Interviewer: A histidine sits on a short loop between two helices of this site, in an ArsR/SmtB family transcription factor from Spirosoma sp. KNUC1025.

The target sequence is: MTDLTIDRVAEVLEAMAHPMRVRILATLAGKHHMTLGTLEQQLEISFPVLSSHLAQLKDQNILTSEYQGNEVCYSLADASLQKVASLLRAKYC

The starting 89-residue minibinder is: MSRRERELERILERAAEIMREASDLLLSLIRRGRSPREALRLLKEFVERERRRAEERADENPLEAEIILYFLDFLERMIEAAEREVEAQ

Here is the predicted structure of the unmutated complex.
């Protein structure tokens, strides 16, 4: 898809405009990455709900995922978002 | 949940609301046929208003202001990058 600049901004805003997705970003604060299972445990939500939120953040390149062995791990994609995450670390690690 | 954890949760919910308001504004401007340049200008004005509100409350709740201002800085950087792309066309 040709990235229309205004559409890109709208997509990122929509991806961040949800309390659970902001909480996911805060939970990743200060961590290099977290497994899906660890995220589910800390957020206390079901796998389908968590997976939907992670997909939305990943589709907009707010999160990235990589395999560590047989596990999928998520981390923040943008270094500037990691700075916000460090401010929140004490409460959501 | 401790009192400080509840306060952080409220702050994160406020940040998400600001992003929702920005999203709703931008989508409304697009639907009303505003050009990308005009829509970005108006969104930037929204960010400036929210920045002023956060700064006015900074003495009362400095942690909330710091967190909200950081999210607003991220949004402003995205808007400025988008403005540069529009100007290059």
């Amino acid at each position: 898809m040709t990235d229309l600049t205004i559409d890109r901004v709208a997509e990122v805003l929509e991806a961040m405009a949800h309390p659970m997705r902001v909480r996911i970003l805060a939970t990743l604060a200060g961590k290099h990455h977290m497994t899906l299972g660890t995220l589910e445990q800390q957020l206390e939500i079901s796998f389908p709900v968590l997976s939907s939120h992670l997909a939305q953040l990943k589709d907009q390149n707010i999160l990235t995922s990589e395999y560590q062995g047989n596990e999928v791990c998520y981390s923040l994609a943008d270094a500037s978002l990691q700075k916000v995450a460090s401010l929140l670390r004490a409460k959501y690690c | 949940m401790s009192r400080r954890e509840r306060e952080l949760e409220r702050i994160l919910e406020r940040a998400a609301e600001i992003m929702r308001e920005a999203s709703d504004l931008l989508l409304s401007l697009i639907r009303r046929g505003r050009s990308p340049r005009e829509a970005l200008r108006l969104l930037k004005e929204f960010v400036e208003r929210e920045r002023r509100r956060a700064e006015e409350r900074a003495d009362e709740n400095p942690l909330e202001a710091e967190i909200i201002l950081y999210f607003l800085d991220f949004l402003e950087r995205m808007i400025e990058a988008a403005e540069r792309e529009v100007e290059a066309q």

How do they meet?

Designer: Every structure and binding effect here is a prediction, and none is a measurement. Binder helix 1 runs past that histidine, target H18, along a stretch from target I6 to R23. Helix 2 reaches target I6, while helix 3 covers a largely nonpolar surface including target M16, V84 and L87. Each step makes swaps in the best binder so far, the reference, and is compared with it.

Interviewer: What happens with S2→Q, M19→W and E85→L?

Designer: The design ranks worse. Binder M19, on helix 1, lies against target M16 and A17, whereas S2 and E85 have little or no contact. Tryptophan may be too bulky there, but the variant has no reliable binding pose, so the cause stays uncertain.

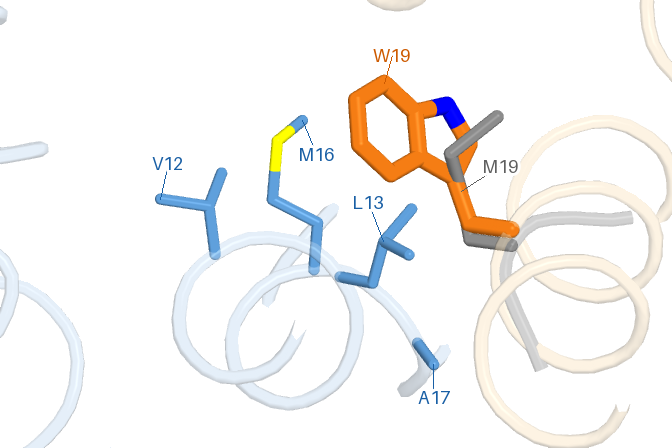
M19→W near target V12, L13, M16 and A17, with the old side chain gray, the new one orange and target residues blue. Dashes in these pictures mark polar contacts in a single prediction; the discussion ignores those that don't recur across predictions.

Interviewer: How about L12→K with A82→I?

Designer: This pair is predicted to weaken binding. Binder L12 rests on target V22, and A82, on helix 3, grazes target T5 and V9. A charge beside valine could be costly, though the new complex is too uncertain to show it.

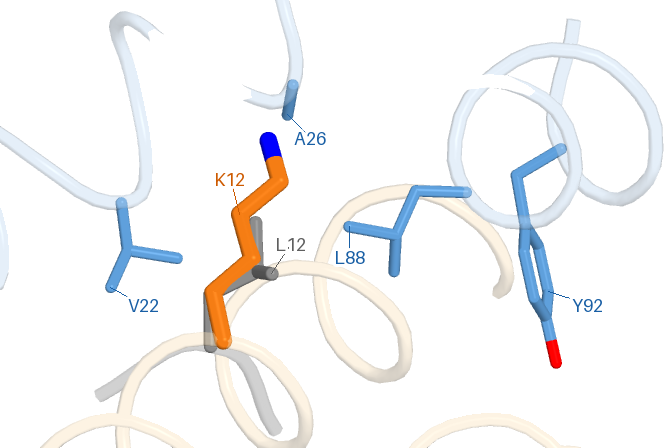
L12→K beside target V22, A26, L88 and Y92.

Interviewer: And L12→N, A22→V and P36→E?

Designer: They rank lower, again without a dependable pose. Polar groups replace binder L12 near target V22 and binder P36 near target I6, while valine adds bulk where binder A22 meets target L13. Any of these might be responsible.

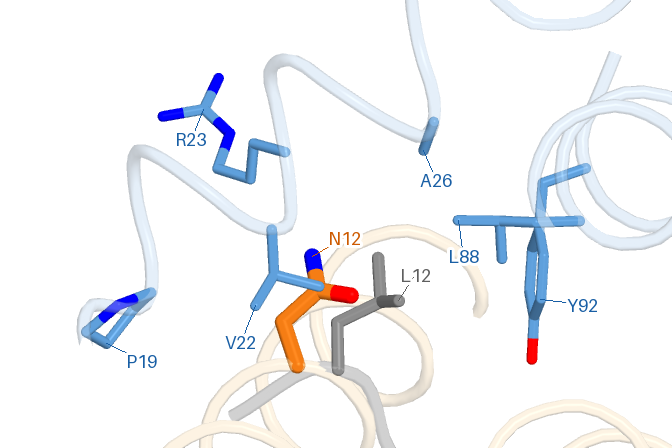
L12→N near target P19, V22, R23 and A26.

Interviewer: What does A82→G do alone?

Designer: It is predicted to be deleterious, and the binder cannot be placed confidently. Alanine only brushes target T5 and V9, so the cost may come from glycine's tendency to loosen a helix.

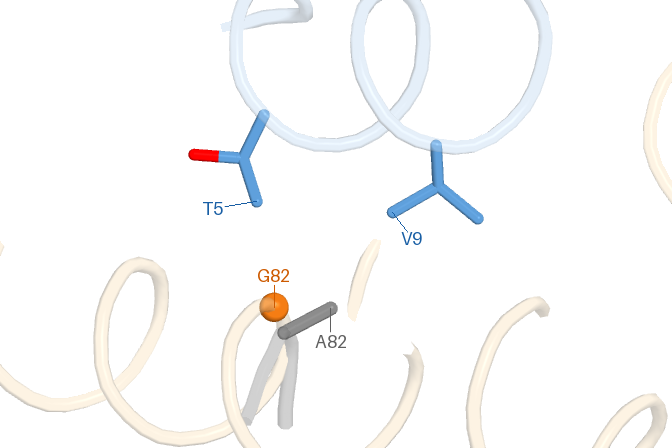
A82→G beside target T5 and V9.

Interviewer: What about E13→A with Y70→I?

Designer: That ranks better and becomes the reference. Binder position 13 lets go of target P19, while I70 keeps the tyrosine's contacts with target K83 and V84. Elsewhere, binder R4, L8 and L12 now reach target Y92, L88 and A26, respectively. Smaller side chains may let helix 1 settle closer, but neither swap can take sole credit.

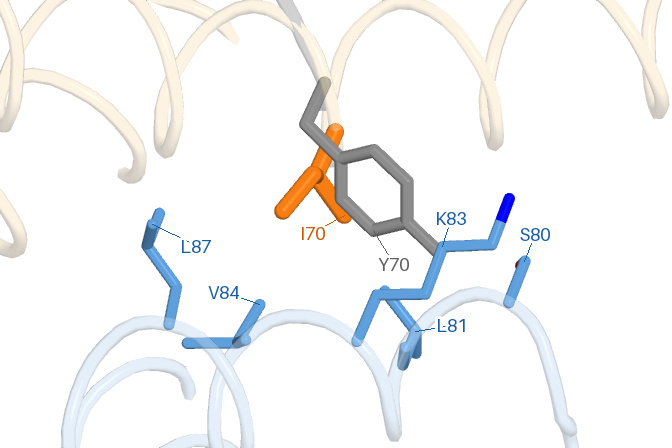
Y70→I among target S80, L81, K83, V84 and L87.

Interviewer: And L12→Y?

Designer: It is predicted to strengthen binding, and it carries forward. Tyrosine keeps target V22 and A26 and adds target R23. Binder A16 trades target V22 for A17, and binder L8 leaves target L88. The ring plausibly offers a broad surface for the arginine's carbon chain while preserving nonpolar packing that lysine and asparagine would supply poorly.

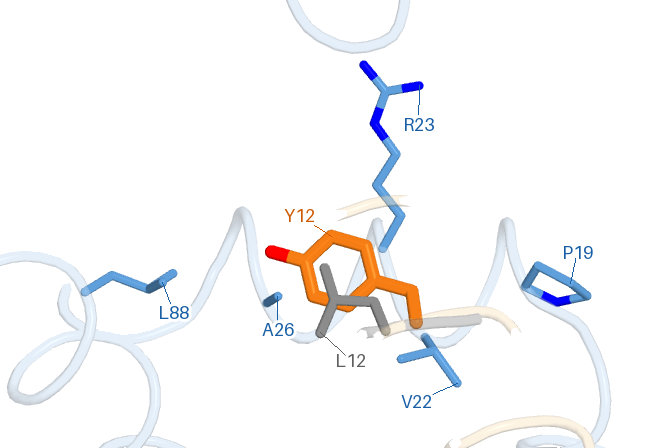
L12→Y near target P19, V22, R23 and A26.

Interviewer: How does A82→M fare?

Designer: It ranks lower. Methionine makes fuller contact with target T5 and V9, but binder E85 loses its hydrogen bond and packing with target T5. Since glycine also ranks lower, alanine seems to support the helix without crowding its neighbours.

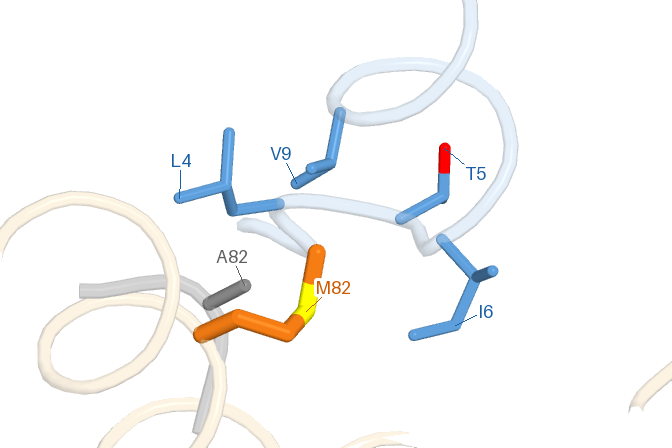
A82→M beside target L4, T5, I6 and V9.

Interviewer: What comes of E9→D, I67→P and A82→P?

Designer: This step ranks far worse. The shorter aspartate loses the salt bridge to target R23, binder position 67 moves from target L87 to Y92, and P82 meets target T5. The hydrogen bond from binder S23 to target E14 also goes. Proline lacks the backbone hydrogen a helix needs, so helix 3 is probably distorted.

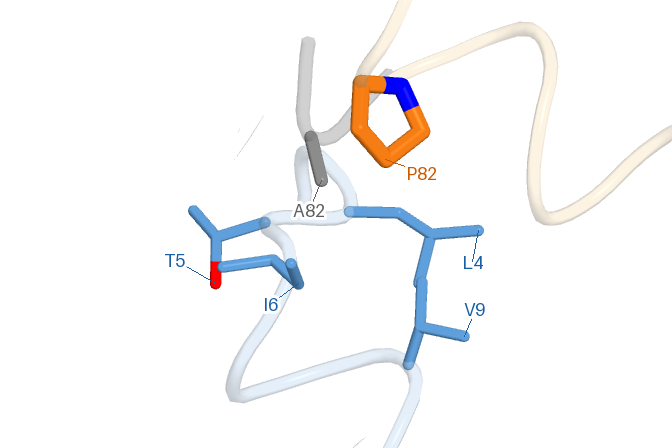
A82→P beside target L4, T5, I6 and V9.

Interviewer: And A16→W with A82→L?

Designer: The design is predicted to bind far more weakly, and no trustworthy pose emerges. Binder A16 nestles against target A17, H18 and P19, where an indole ring probably lacks room. Leucine at 82 may add to the penalty.

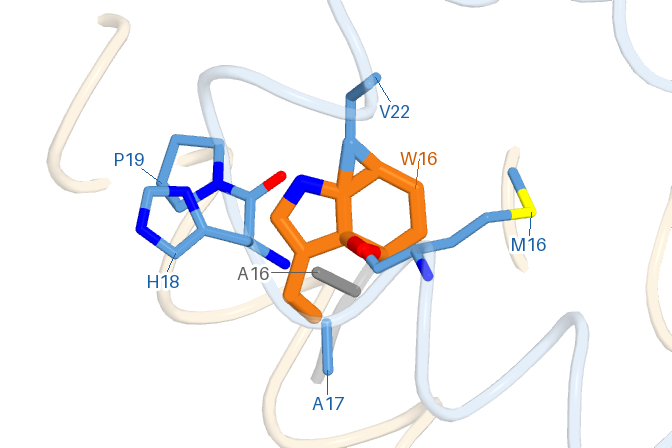
A16→W near target M16, A17, H18, P19 and V22.

Interviewer: What about R4→A, S23→L, I67→L and F71→Y?

Designer: Together they rank higher, giving a new reference. Binder L23 gives up serine's hydrogen bond but spreads across target A10, L13 and E14. On helix 3, L67 holds target L87 and adds V84, while Y71 keeps target M16, V22 and L81 and adds L25 and V84. Binder position 4 releases target Y92. Broader packing likely outweighs the losses, though the contributions can't be separated.

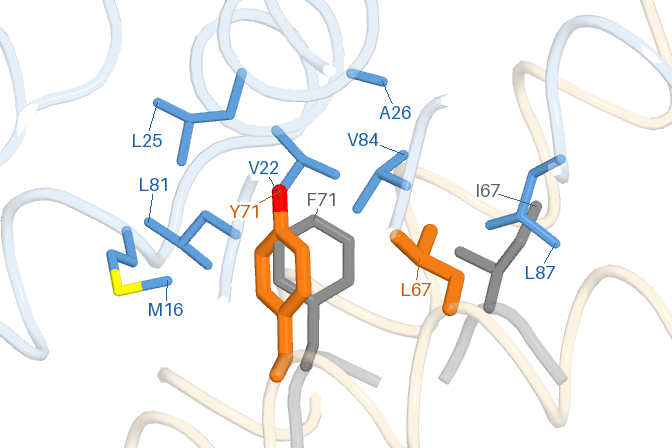
F71→Y and I67→L among target M16, V22, L25, L81, V84 and L87.

Interviewer: How do A13→E, A22→S and L67→W compare?

Designer: They are predicted to weaken binding. Binder E13 regains target P19 and S22 stays on target L13, but W67 leaves target V84 and L87 for L88 and Y92. The binder shifts, and its E9 loses the salt bridge with target R23. The large ring may be pushing it out of position.

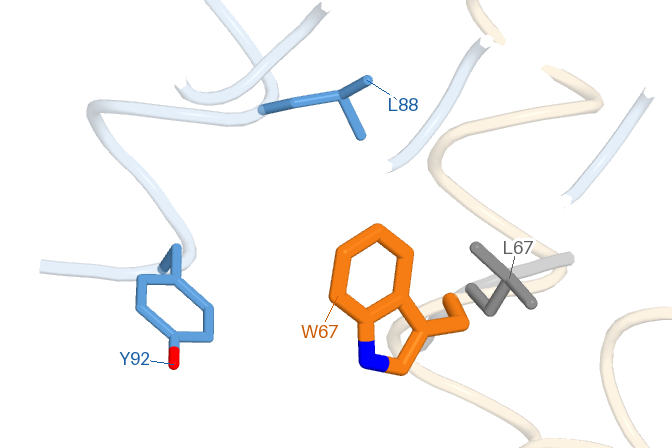
L67→W near target L88 and Y92, with the old binder overlaid on the new pose.

Interviewer: And A22→M, L75→Y, R77→K and M78→L?

Designer: That set ranks worse. Binder M22 and Y75 retain target L13, and Y75 adds target M16, but L78 loses target L13. K77 keeps neither arginine's salt bridge to target D78 nor its hydrogen bond to target S80, suggesting that charge alone cannot replace arginine's reach and geometry. Binder E9 also parts from target R23.

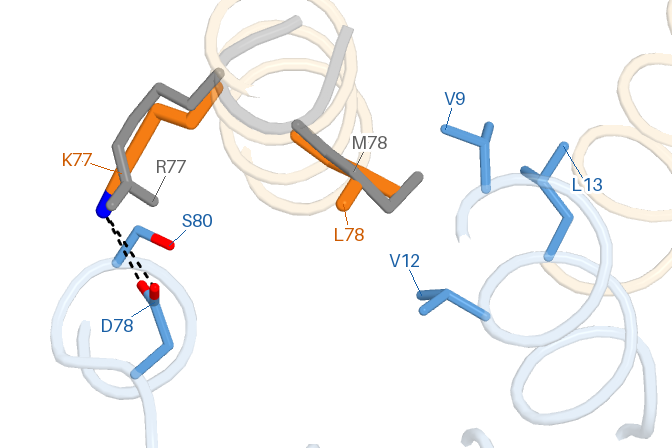
M78→L and R77→K near target V9, V12, L13, D78 and S80.

Interviewer: What follows from E7→K, E9→G, E66→Q and L67→P?

Designer: Predicted binding is far weaker. None of the new residues holds a lasting contact, so the links from these positions to target R23, V84, S86 and L87 disappear. The pose moves, and binder I70 comes off target K83 and V84. Proline in helix 3 is again a suspect, though not the only one.

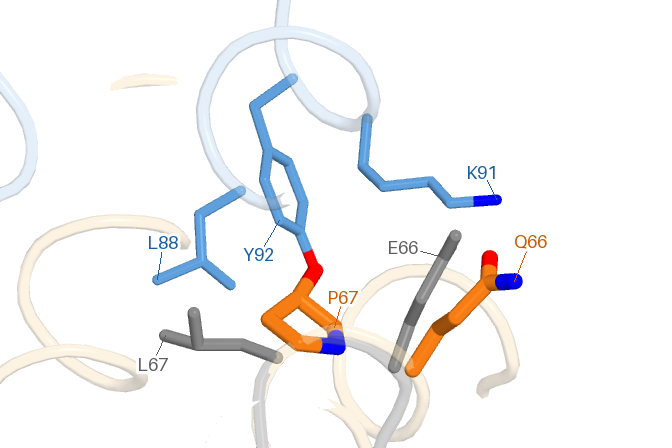
E66→Q and L67→P near target L88, K91 and Y92, with the old binder overlaid on the new pose.

Interviewer: How about M19→I, L27→R and L75→I?

Designer: They are predicted to be about neutral, so the reference stands. Binder I19 adds target L13, I75 stays on that same leucine, and R27 forms a salt bridge with target E14. Losing the bridge from binder E9 to target R23 may offset the gains.

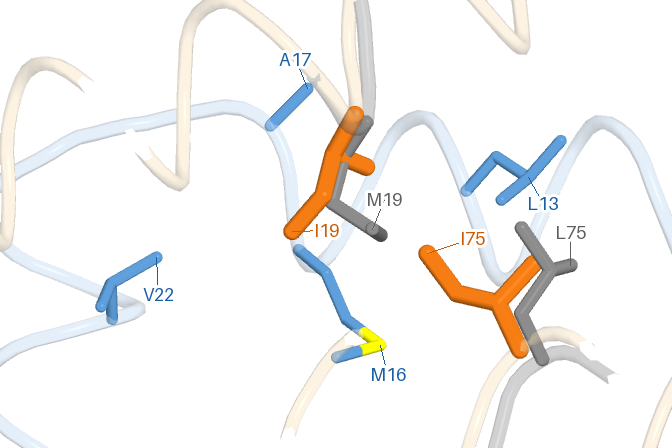
M19→I and L75→I near target L13, M16, A17 and V22.

Interviewer: And M19→F with L67→I?

Designer: The pair ranks about level and isn't kept. Binder F19 covers target L13 as well as M16 and A17, but I67 loses target V84 and only skims L87 and L88. A gain at one position could be cancelling a loss at the other.

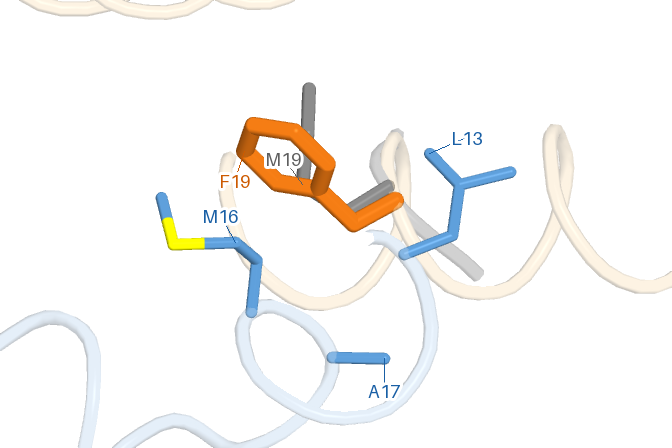
M19→F beside target L13, M16 and A17.

Interviewer: What does L67→S do?

Designer: It is predicted to be deleterious. Serine abandons target V84 and L87 and merely grazes target V22. Binder E66 also loses target L87, and binder E9 its salt bridge. A small polar group apparently cannot fill the nonpolar patch that leucine covers.

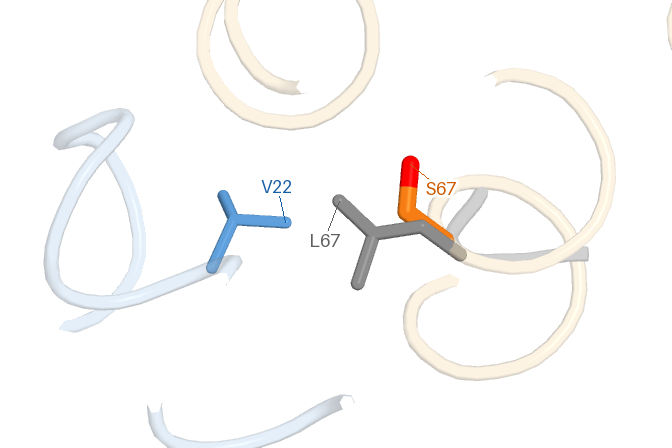
L67→S near target V22, with the old binder overlaid on the new pose.

Interviewer: What about A15→V, M19→F and P36→A?

Designer: This design is predicted to bind more tightly and takes over as the reference. Binder V15 stays on target V22, F19 again adds target L13, and A36, on helix 2, reaches target D3 alongside I6. Binder R77 loses its hydrogen bond to target S80. Fuller packing is a plausible reason, but phenylalanine never appears alone, so the credit belongs to the group.

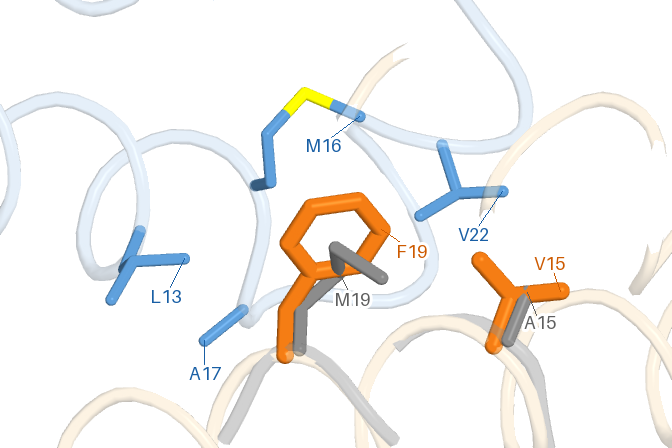
M19→F and A15→V near target L13, M16, A17 and V22.

Interviewer: And Y12→A with Q89→H?

Designer: That ranks lower. Binder A12 touches target P19, V22 and R23 but loses A26, and H89, at the binder's tail, drops the hydrogen bond to target T5. The salt bridge from binder E85 to target R8 goes too. Both ends of the interface seem to suffer.

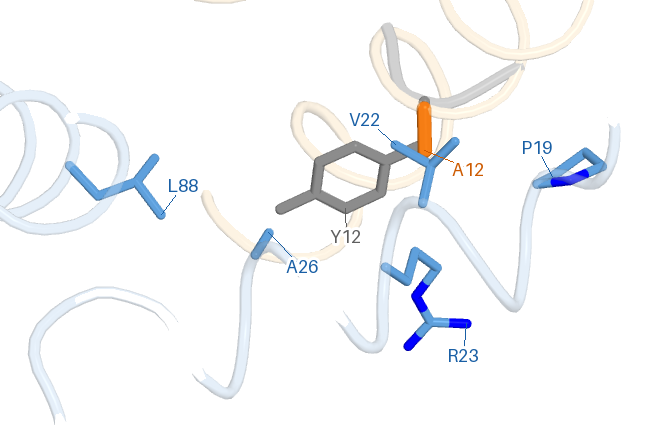
Y12→A near target P19, V22, R23 and A26.

Interviewer: Which design ranks highest overall?

Designer: The one carrying R4→A, L12→Y, E13→A, A15→V, M19→F, S23→L, P36→A, I67→L, Y70→I and F71→Y. It ranks far better than the start, and its interface is predicted with confidence.

Its sequence is: MSRAERELERIYARVAEIFREALDLLLSLIRRGRSAREALRLLKEFVERERRRAEERADENPLEAELILIYLDFLERMIEAAEREVEAQ

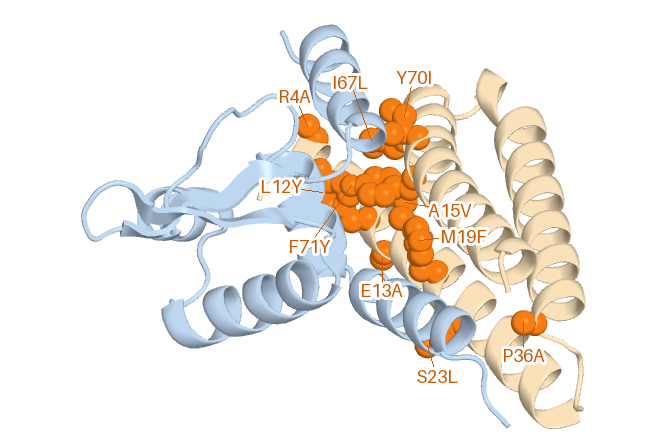
The final complex, with the target pale blue, the binder pale orange and side chains that differ from the start as orange spheres.

Interviewer: So what does this target want from a binder?

Designer: The predictions favor intact helices with a closely fitted nonpolar face. On binder helix 1, that means tyrosine at 12 against target V22, R23 and A26, a small residue at 16 beside target H18, and hydrophobic side chains at 19, 23 and 26 around target L13. On helix 3, they favor leucine at 67 and isoleucine at 70 over target V84 and L87, aromatic rings at 71 and 74 against target M16 and L81, and alanine at 82. Salt bridges from binder E9, R77 and E85 to target R23, D78 and R8, respectively, line the edges.

Among the retained swaps, only L12→Y shows its predicted benefit alone, so the others are less certain individually. The predictions argue against proline within helix 3, tryptophan at 16, 19 or 67, lysine or asparagine at 12, serine at 67, and either shrinking or enlarging the alanine at 82, though much of that evidence also comes from combined swaps.